# Nanobody substitutions against a DUF1488 family protein

The nanobody covers a mixed surface on its target, a DUF1488 family protein from Burkholderiaceae. Aromatic and aliphatic side chains form a hydrophobic patch, alongside a cluster of acidic residues and a strand whose backbone is available for pairing.

Target sequence: MIMFDGVIVAAEWFDEKRYGEYRGNGMTPQQAQAWVNAVELTEIFQGISLEKAKEFAYFIARLWDEAIKQNFPDEVTRASVVLEADLGEVFVTIGEFSD

Starting nanobody: EVQLVESGGGLVQPGGSLRLSCAASGRTLDIFSMAWYRQAPGKGRELVAGINILGRTKYADSVKGRFTISRDNAKNTLYLQMNSLRPEDTAVYYCAAKTLRELPGEPRVLVMKAYWGQGTLVTVSS

In silico complex, binder last:
Amino acid sequence: MIMFDGVIVAAEWFDEKRYGEYRGNGMTPQQAQAWVNAVELTEIFQGISLEKAKEFAYFIARLWDEAIKQNFPDEVTRASVVLEADLGEVFVTIGEFSD
Amino acid sequence: EVQLVESGGGLVQPGGSLRLSCAASGRTLDIFSMAWYRQAPGKGRELVAGINILGRTKYADSVKGRFTISRDNAKNTLYLQMNSLRPEDTAVYYCAAKTLRELPGEPRVLVMKAYWGQGTLVTVSS
Repeated sequence: MIMFDGVIVAAEWFDEKRYGEYRGNGMTPQQAQAWVNAVELTEIFQGISLEKAKEFAYFIARLWDEAIKQNFPDEVTRASVVLEADLGEVFVTIGEFSD
Repeated sequence: EVQLVESGGGLVQPGGSLRLSCAASGRTLDIFSMAWYRQAPGKGRELVAGINILGRTKYADSVKGRFTISRDNAKNTLYLQMNSLRPEDTAVYYCAAKTLRELPGEPRVLVMKAYWGQGTLVTVSS
């Protein structure tokens, strides 16, 4: 995990070009953070139910919260779960934001 | 905010084809999760096809193999290619652009909020 543009990003798959495109097209740093860190559990685990994917997402989010606390002890940032029920998609990511 | 205008609907015979367009303005489409929905008379609005912000597509079982969702970021336009149309495909078709929002009372949870177009009517009839 690294700090970029004032937000925590997952260094292992951080796509700086994609982040820059999101920002240039009007996303806030927090919105762009949420998408560049996102891992789609319903894609990784083909055939998983939405309910089970949610359970895994919450579990992973708690693990990522501990990693964030260890690497950035002064940050209040935490992991989040993204739910797109109509498409049957569940993500886990790093980021929090208000509108 | 984003404005969406659907076009390309009309009357077509069973087995025919149509291509729907959704032109976006105000914002670029590449920062939204995009979808087509439809609403037949007396029924609720249902998902037809979606393309998420990461580029992955999904289709309702009833249209899989017949419909193709795509987007052209240079034209800021979402498309739905509809082939082998059937009378049960008759509906008003809506374009949706979805962005992340916090779920009130659930600070760990992000959900999608949609901006909708006005709809375009597709009628499949002999």

All contacts and outcomes here derive from computed structures and an assessment of their interfaces, not from measurement. Numbering runs sequentially along each chain rather than by an antibody scheme, and residues belong to the binder unless marked as the target's. Each design is compared with the reference, the best design so far, which is initially the starting nanobody.

## L29→N

L29→N, in CDR1, ranks better and becomes the reference. Leucine has no consistent partner, whereas asparagine hydrogen-bonds to the backbone of target N25 and rests against target M27. D30 and I31 give up their contacts in that area, while F32 gains packing on target V82 and F91, and S33 bonds to target E84. The amide probably anchors the loop in a new position, so the benefit may extend beyond its own bond.

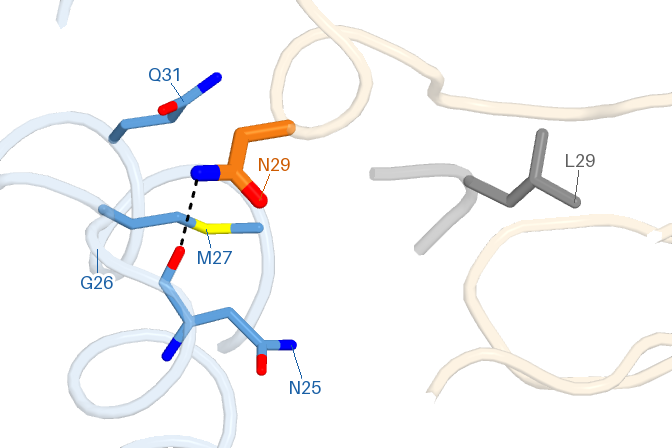
L29→N near target N25, M27 and Q31, with the old binder overlaid on the new pose, the old side chain gray, the new one orange and target residues blue. Each close-up shows one of several predicted models, with close polar atoms joined by dashes; the text goes by what most predictions agree on, which may be fewer bonds.

## M112→W

M112→W, in CDR3, is far inferior by the score. Methionine lies against target E84. Tryptophan keeps that contact and adds hydrogen bonds to target E84 and the backbone of target L83, but S33 loses its bond to target E84, and Y37 and N52 lose some packing. The large ring seems to disturb more than it contributes.

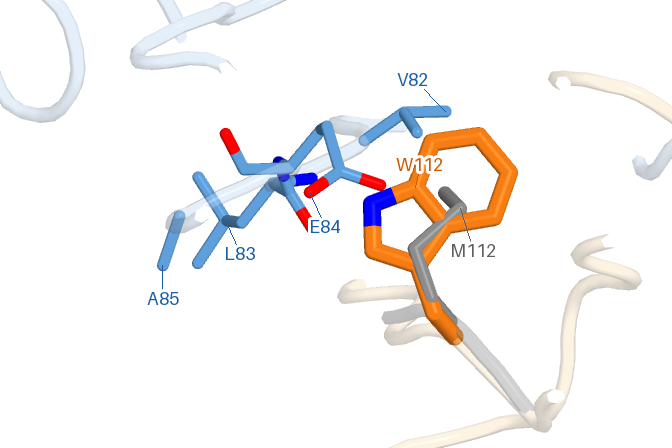
M112→W beside target V82, L83, E84 and A85.

## M112→Y

M112→Y also ranks far worse, so methionine stays. Tyrosine touches target L83 as well as E84 and hydrogen-bonds to the latter, while the S33 bond again disappears. Both results suggest that a bulky aromatic here competes with CDR1 for the same glutamate.

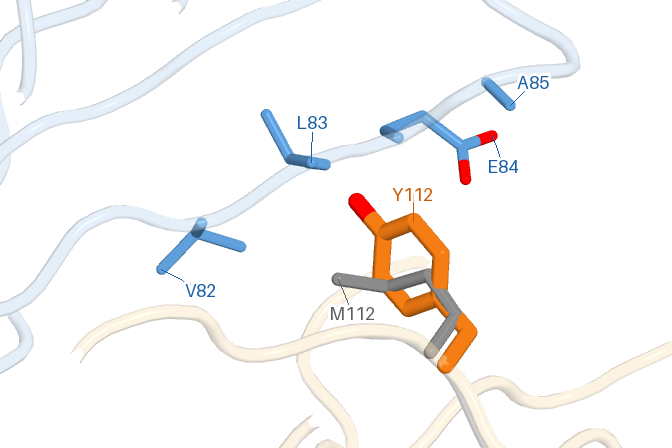
M112→Y with target residues V82 through A85.

## F32→H

F32→H, in CDR1, is predicted to be deleterious. Phenylalanine sits against target W35, V82 and F91; histidine retains only the first and picks up target F97. N29 also loses its bond to the target backbone. A smaller, more polar ring is probably a poorer match for this hydrophobic patch.

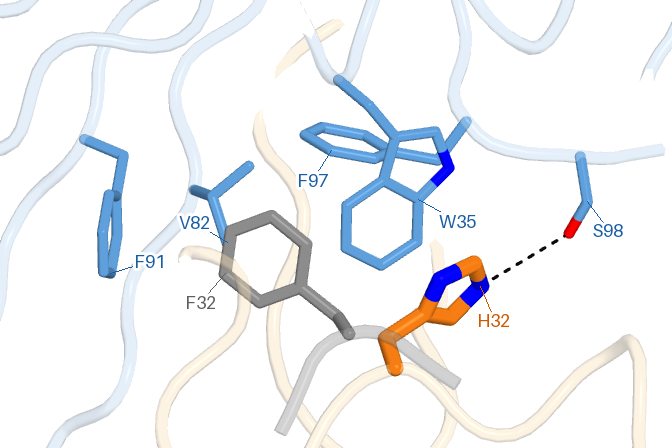
F32→H among target W35, V82, F91 and F97.

## I51→M

I51→M, in CDR2, leaves the ranking about the same and is not carried forward. Either side chain only grazes target L87, so this exchange of hydrophobic residues likely has little to act on.

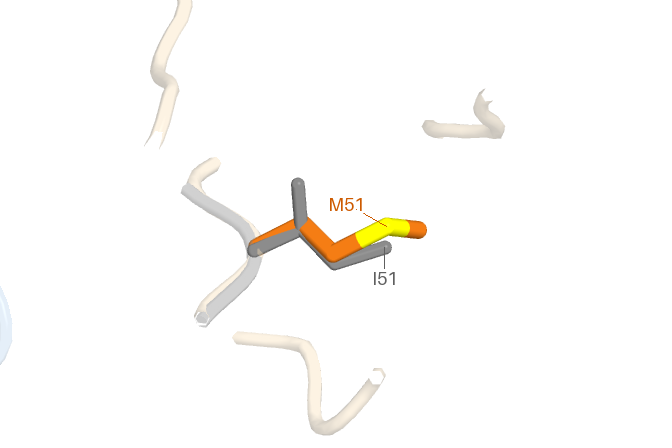
I51→M, with no target residue near enough to be drawn.

## N52→E

With N52→E in CDR2, the design ranks far worse. Asparagine hydrogen-bonds to target E40 and E89 and packs against target E89 and F91. Glutamate holds no stable contact, and the bonds made by N29, S33 and framework residue Y37 vanish too. Repulsion between the new carboxylate and the acidic cluster is a likely cause.

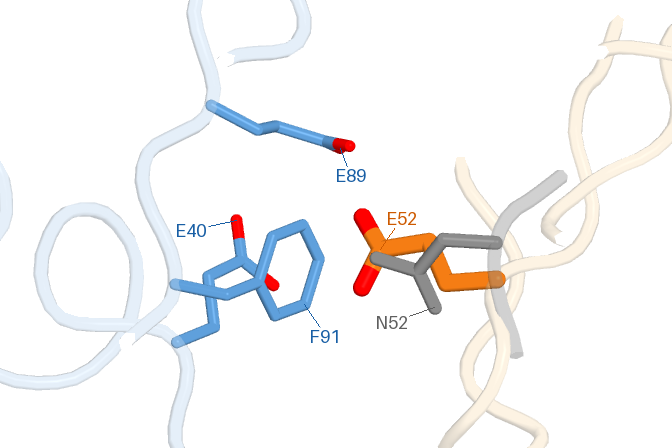
N52→E near target E40, E89 and F91.

## M112→P

M112→P is predicted to be neutral, and the reference is unchanged. Proline leans on target E84 as methionine does, and although some packing shifts elsewhere, the S33 bond survives. This supports the idea that position 112 tolerates modest nonpolar side chains but has little room for large rings.

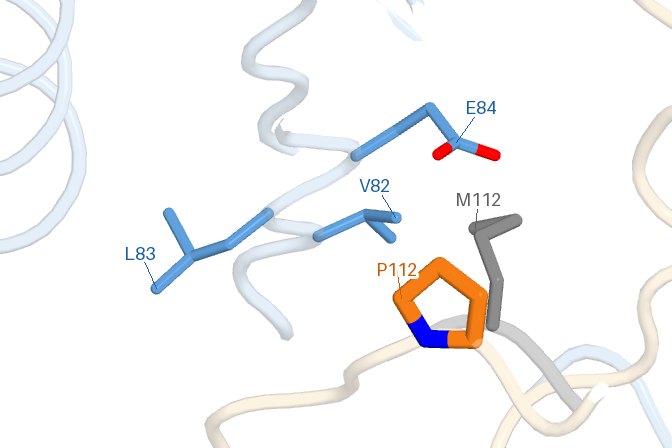
M112→P alongside target V82, L83 and E84.

## F32→L

F32→L scores as far inferior to the reference. Like histidine, leucine keeps target W35 but trades target V82 and F91 for F97, and the N29 bond is lost. L110 also parts from target F97. Hydrophobicity alone thus appears insufficient, and the broad phenyl ring may be needed to span the patch.

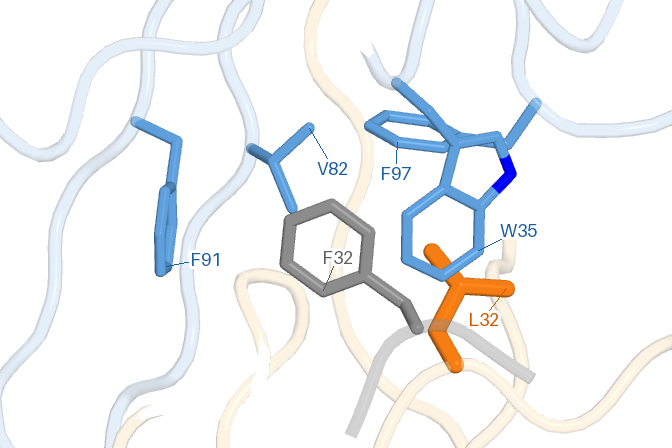
F32→L among target W35, V82, F91 and F97.

## F32→G

F32→G ranks worse, leaving phenylalanine in place. Without a side chain, the position scarcely reaches target W35 and loses its other partners. I53 now meets target F91 and L54 meets target A38, apparently without making up the loss. Glycine costs less than leucine, perhaps partly because the N29 bond persists.

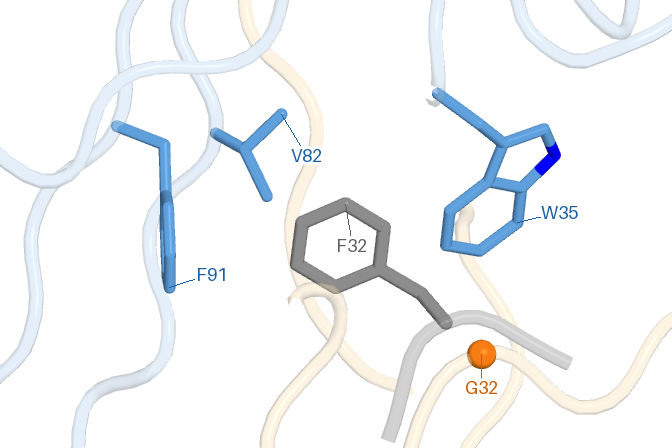
F32→G with target W35, V82 and F91.

## K98→Y

The CDR3 substitution K98→Y is inferior by the score and is set aside. Lysine forms salt bridges with target E84 and D86. Tyrosine engages only target D86, by hydrogen bonding and packing, and Y37 loses its hold on that residue. A positive charge seems better suited to the paired carboxylates than a neutral hydroxyl.

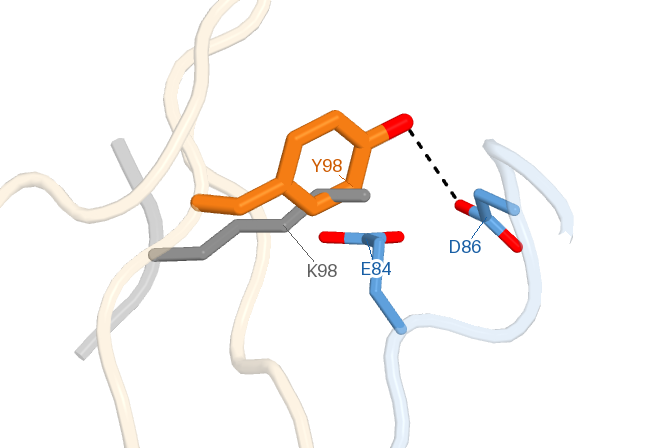
K98→Y beside target E84 and D86.

## N52→Y

N52→Y is predicted to be strongly deleterious. The asparagine's hydrogen bonds give way to glancing contact with target L87 and E89, and N29 loses its backbone bond. A new salt bridge from R56 to target E43 does not offset this. Tyrosine is uncharged, so size probably matters here too.

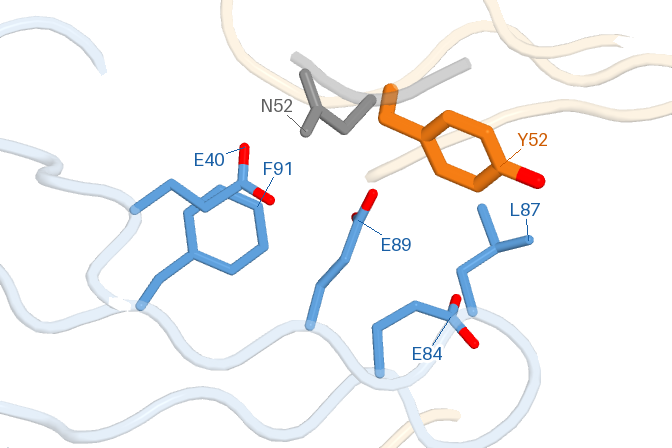
N52→Y near target E40, L87, E89 and F91.

## R108→L

R108→L, in CDR3, ranks about level with the reference, which keeps arginine. The salt bridge to target D65 is replaced by packing on target R62, while the backbone hydrogen bond with target V81 remains. That main-chain pairing may count for more than the identity of the side chain.

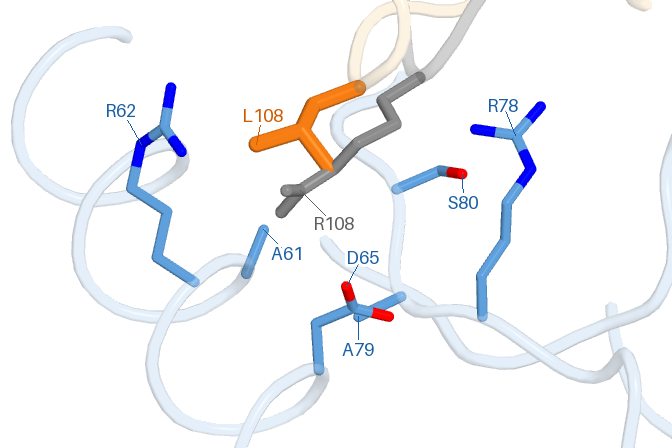
R108→L with target R62, D65, R78 and S80.

## I53→F

I53→F, in CDR2, is superior by the score and is carried forward. Isoleucine contacts target W35 alone, whereas phenylalanine reaches both target W35 and F91, and N52 no longer touches the latter. Bridging these aromatic residues plausibly buries more of the hydrophobic patch.

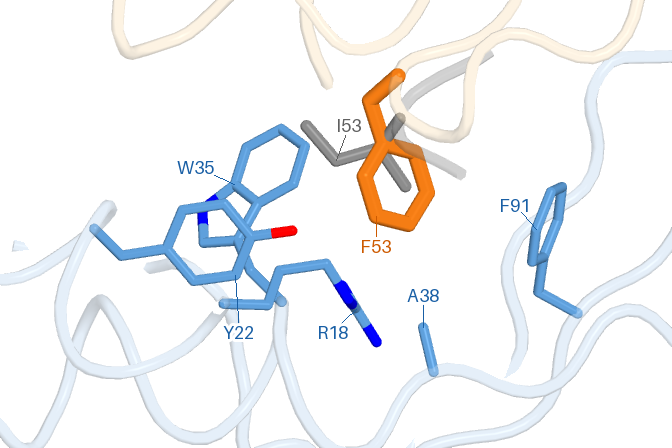
I53→F among target Y22, W35, A38 and F91.

## L110→Y

L110→Y, in CDR3, is predicted to be beneficial and joins the reference. Tyrosine preserves leucine's backbone bonds with target V81 and L83 and its packing on target V82 and F97. It adds contact with target S80 and a hydrogen bond to the backbone of target F97. L100 and R108 also gain packing, though V109 leaves target L83. The site seems to suit a ring that covers nonpolar surface and carries a polar tip.

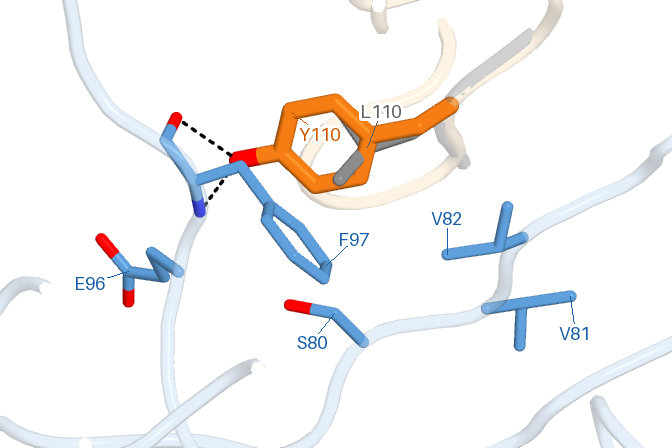
L110→Y beside target S80, V81, V82, E96 and F97.

## N52→R

N52→R ranks far worse and is not retained. Arginine turns the hydrogen bond with target E89 into a salt bridge, but K58 loses its own bridge to target E40, and Y37 and L100 lose packing. Acidic, aromatic and basic replacements all fare badly, which suggests that a compact side chain matters more here than complementary charge.

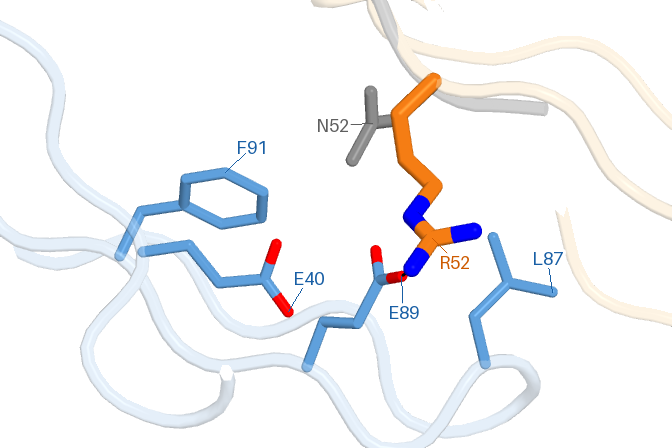
N52→R near target E40, L87, E89 and F91.

## F53→L

F53→L is about equal by the score, so phenylalanine remains. Leucine likewise touches target W35 and F91, while N52 regains target F91 and L54 loses target R18. Reaching both rings appears more important at position 53 than being aromatic.

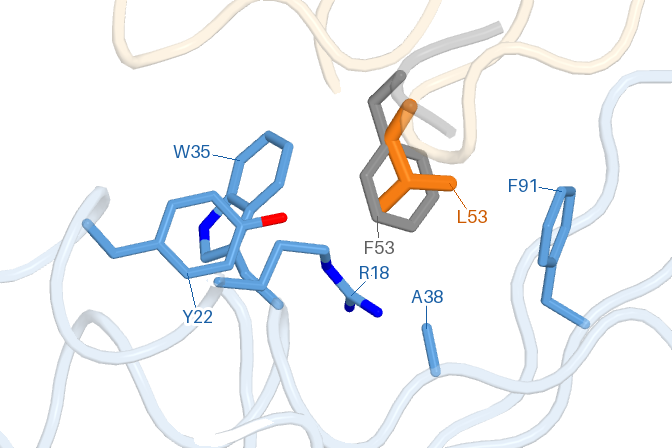
F53→L among target R18, Y22, W35 and F91.

## The best design: L29→N/I53→F/L110→Y

The best design of the series carries L29→N/I53→F/L110→Y. It ranks far better than the starting nanobody, and its interface is predicted with confidence.

Final sequence: EVQLVESGGGLVQPGGSLRLSCAASGRTNDIFSMAWYRQAPGKGRELVAGINFLGRTKYADSVKGRFTISRDNAKNTLYLQMNSLRPEDTAVYYCAAKTLRELPGEPRVYVMKAYWGQGTLVTVSS

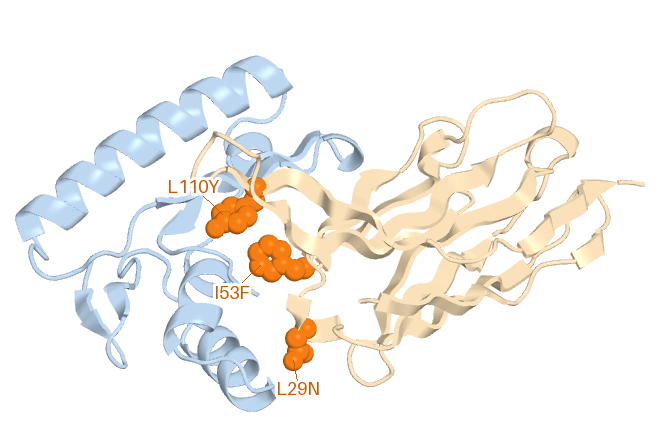
The whole final complex, with the target pale blue, the binder pale orange and the side chains of L29→N/I53→F/L110→Y as orange spheres.

## What the predictions favor on this target

On the hydrophobic patch of target W35, V82 and F91, the predictions favor phenylalanine at binder position 32 and either phenylalanine or leucine at 53. Asparagine at 29 ties CDR1 to the target backbone. Along the strand at target V81 and L83, CDR3 pairs through its main chain, with tyrosine preferred at 110 and some freedom at 108.

Against the acidic cluster of target E40, E84, D86 and E89, the favored arrangement is a compact asparagine at 52 and a lysine at 98. S33, Y37, R56 and K58 also contact this cluster in the model, though none is varied here.

The substitutions to avoid are larger side chains at 52 whatever their charge, bulky aromatics at 112, removal of the phenyl ring at 32 and a neutral tyrosine at 98. An added hydrogen bond or salt bridge is no assurance of better predicted binding, and has to be weighed against the contacts that neighboring residues lose.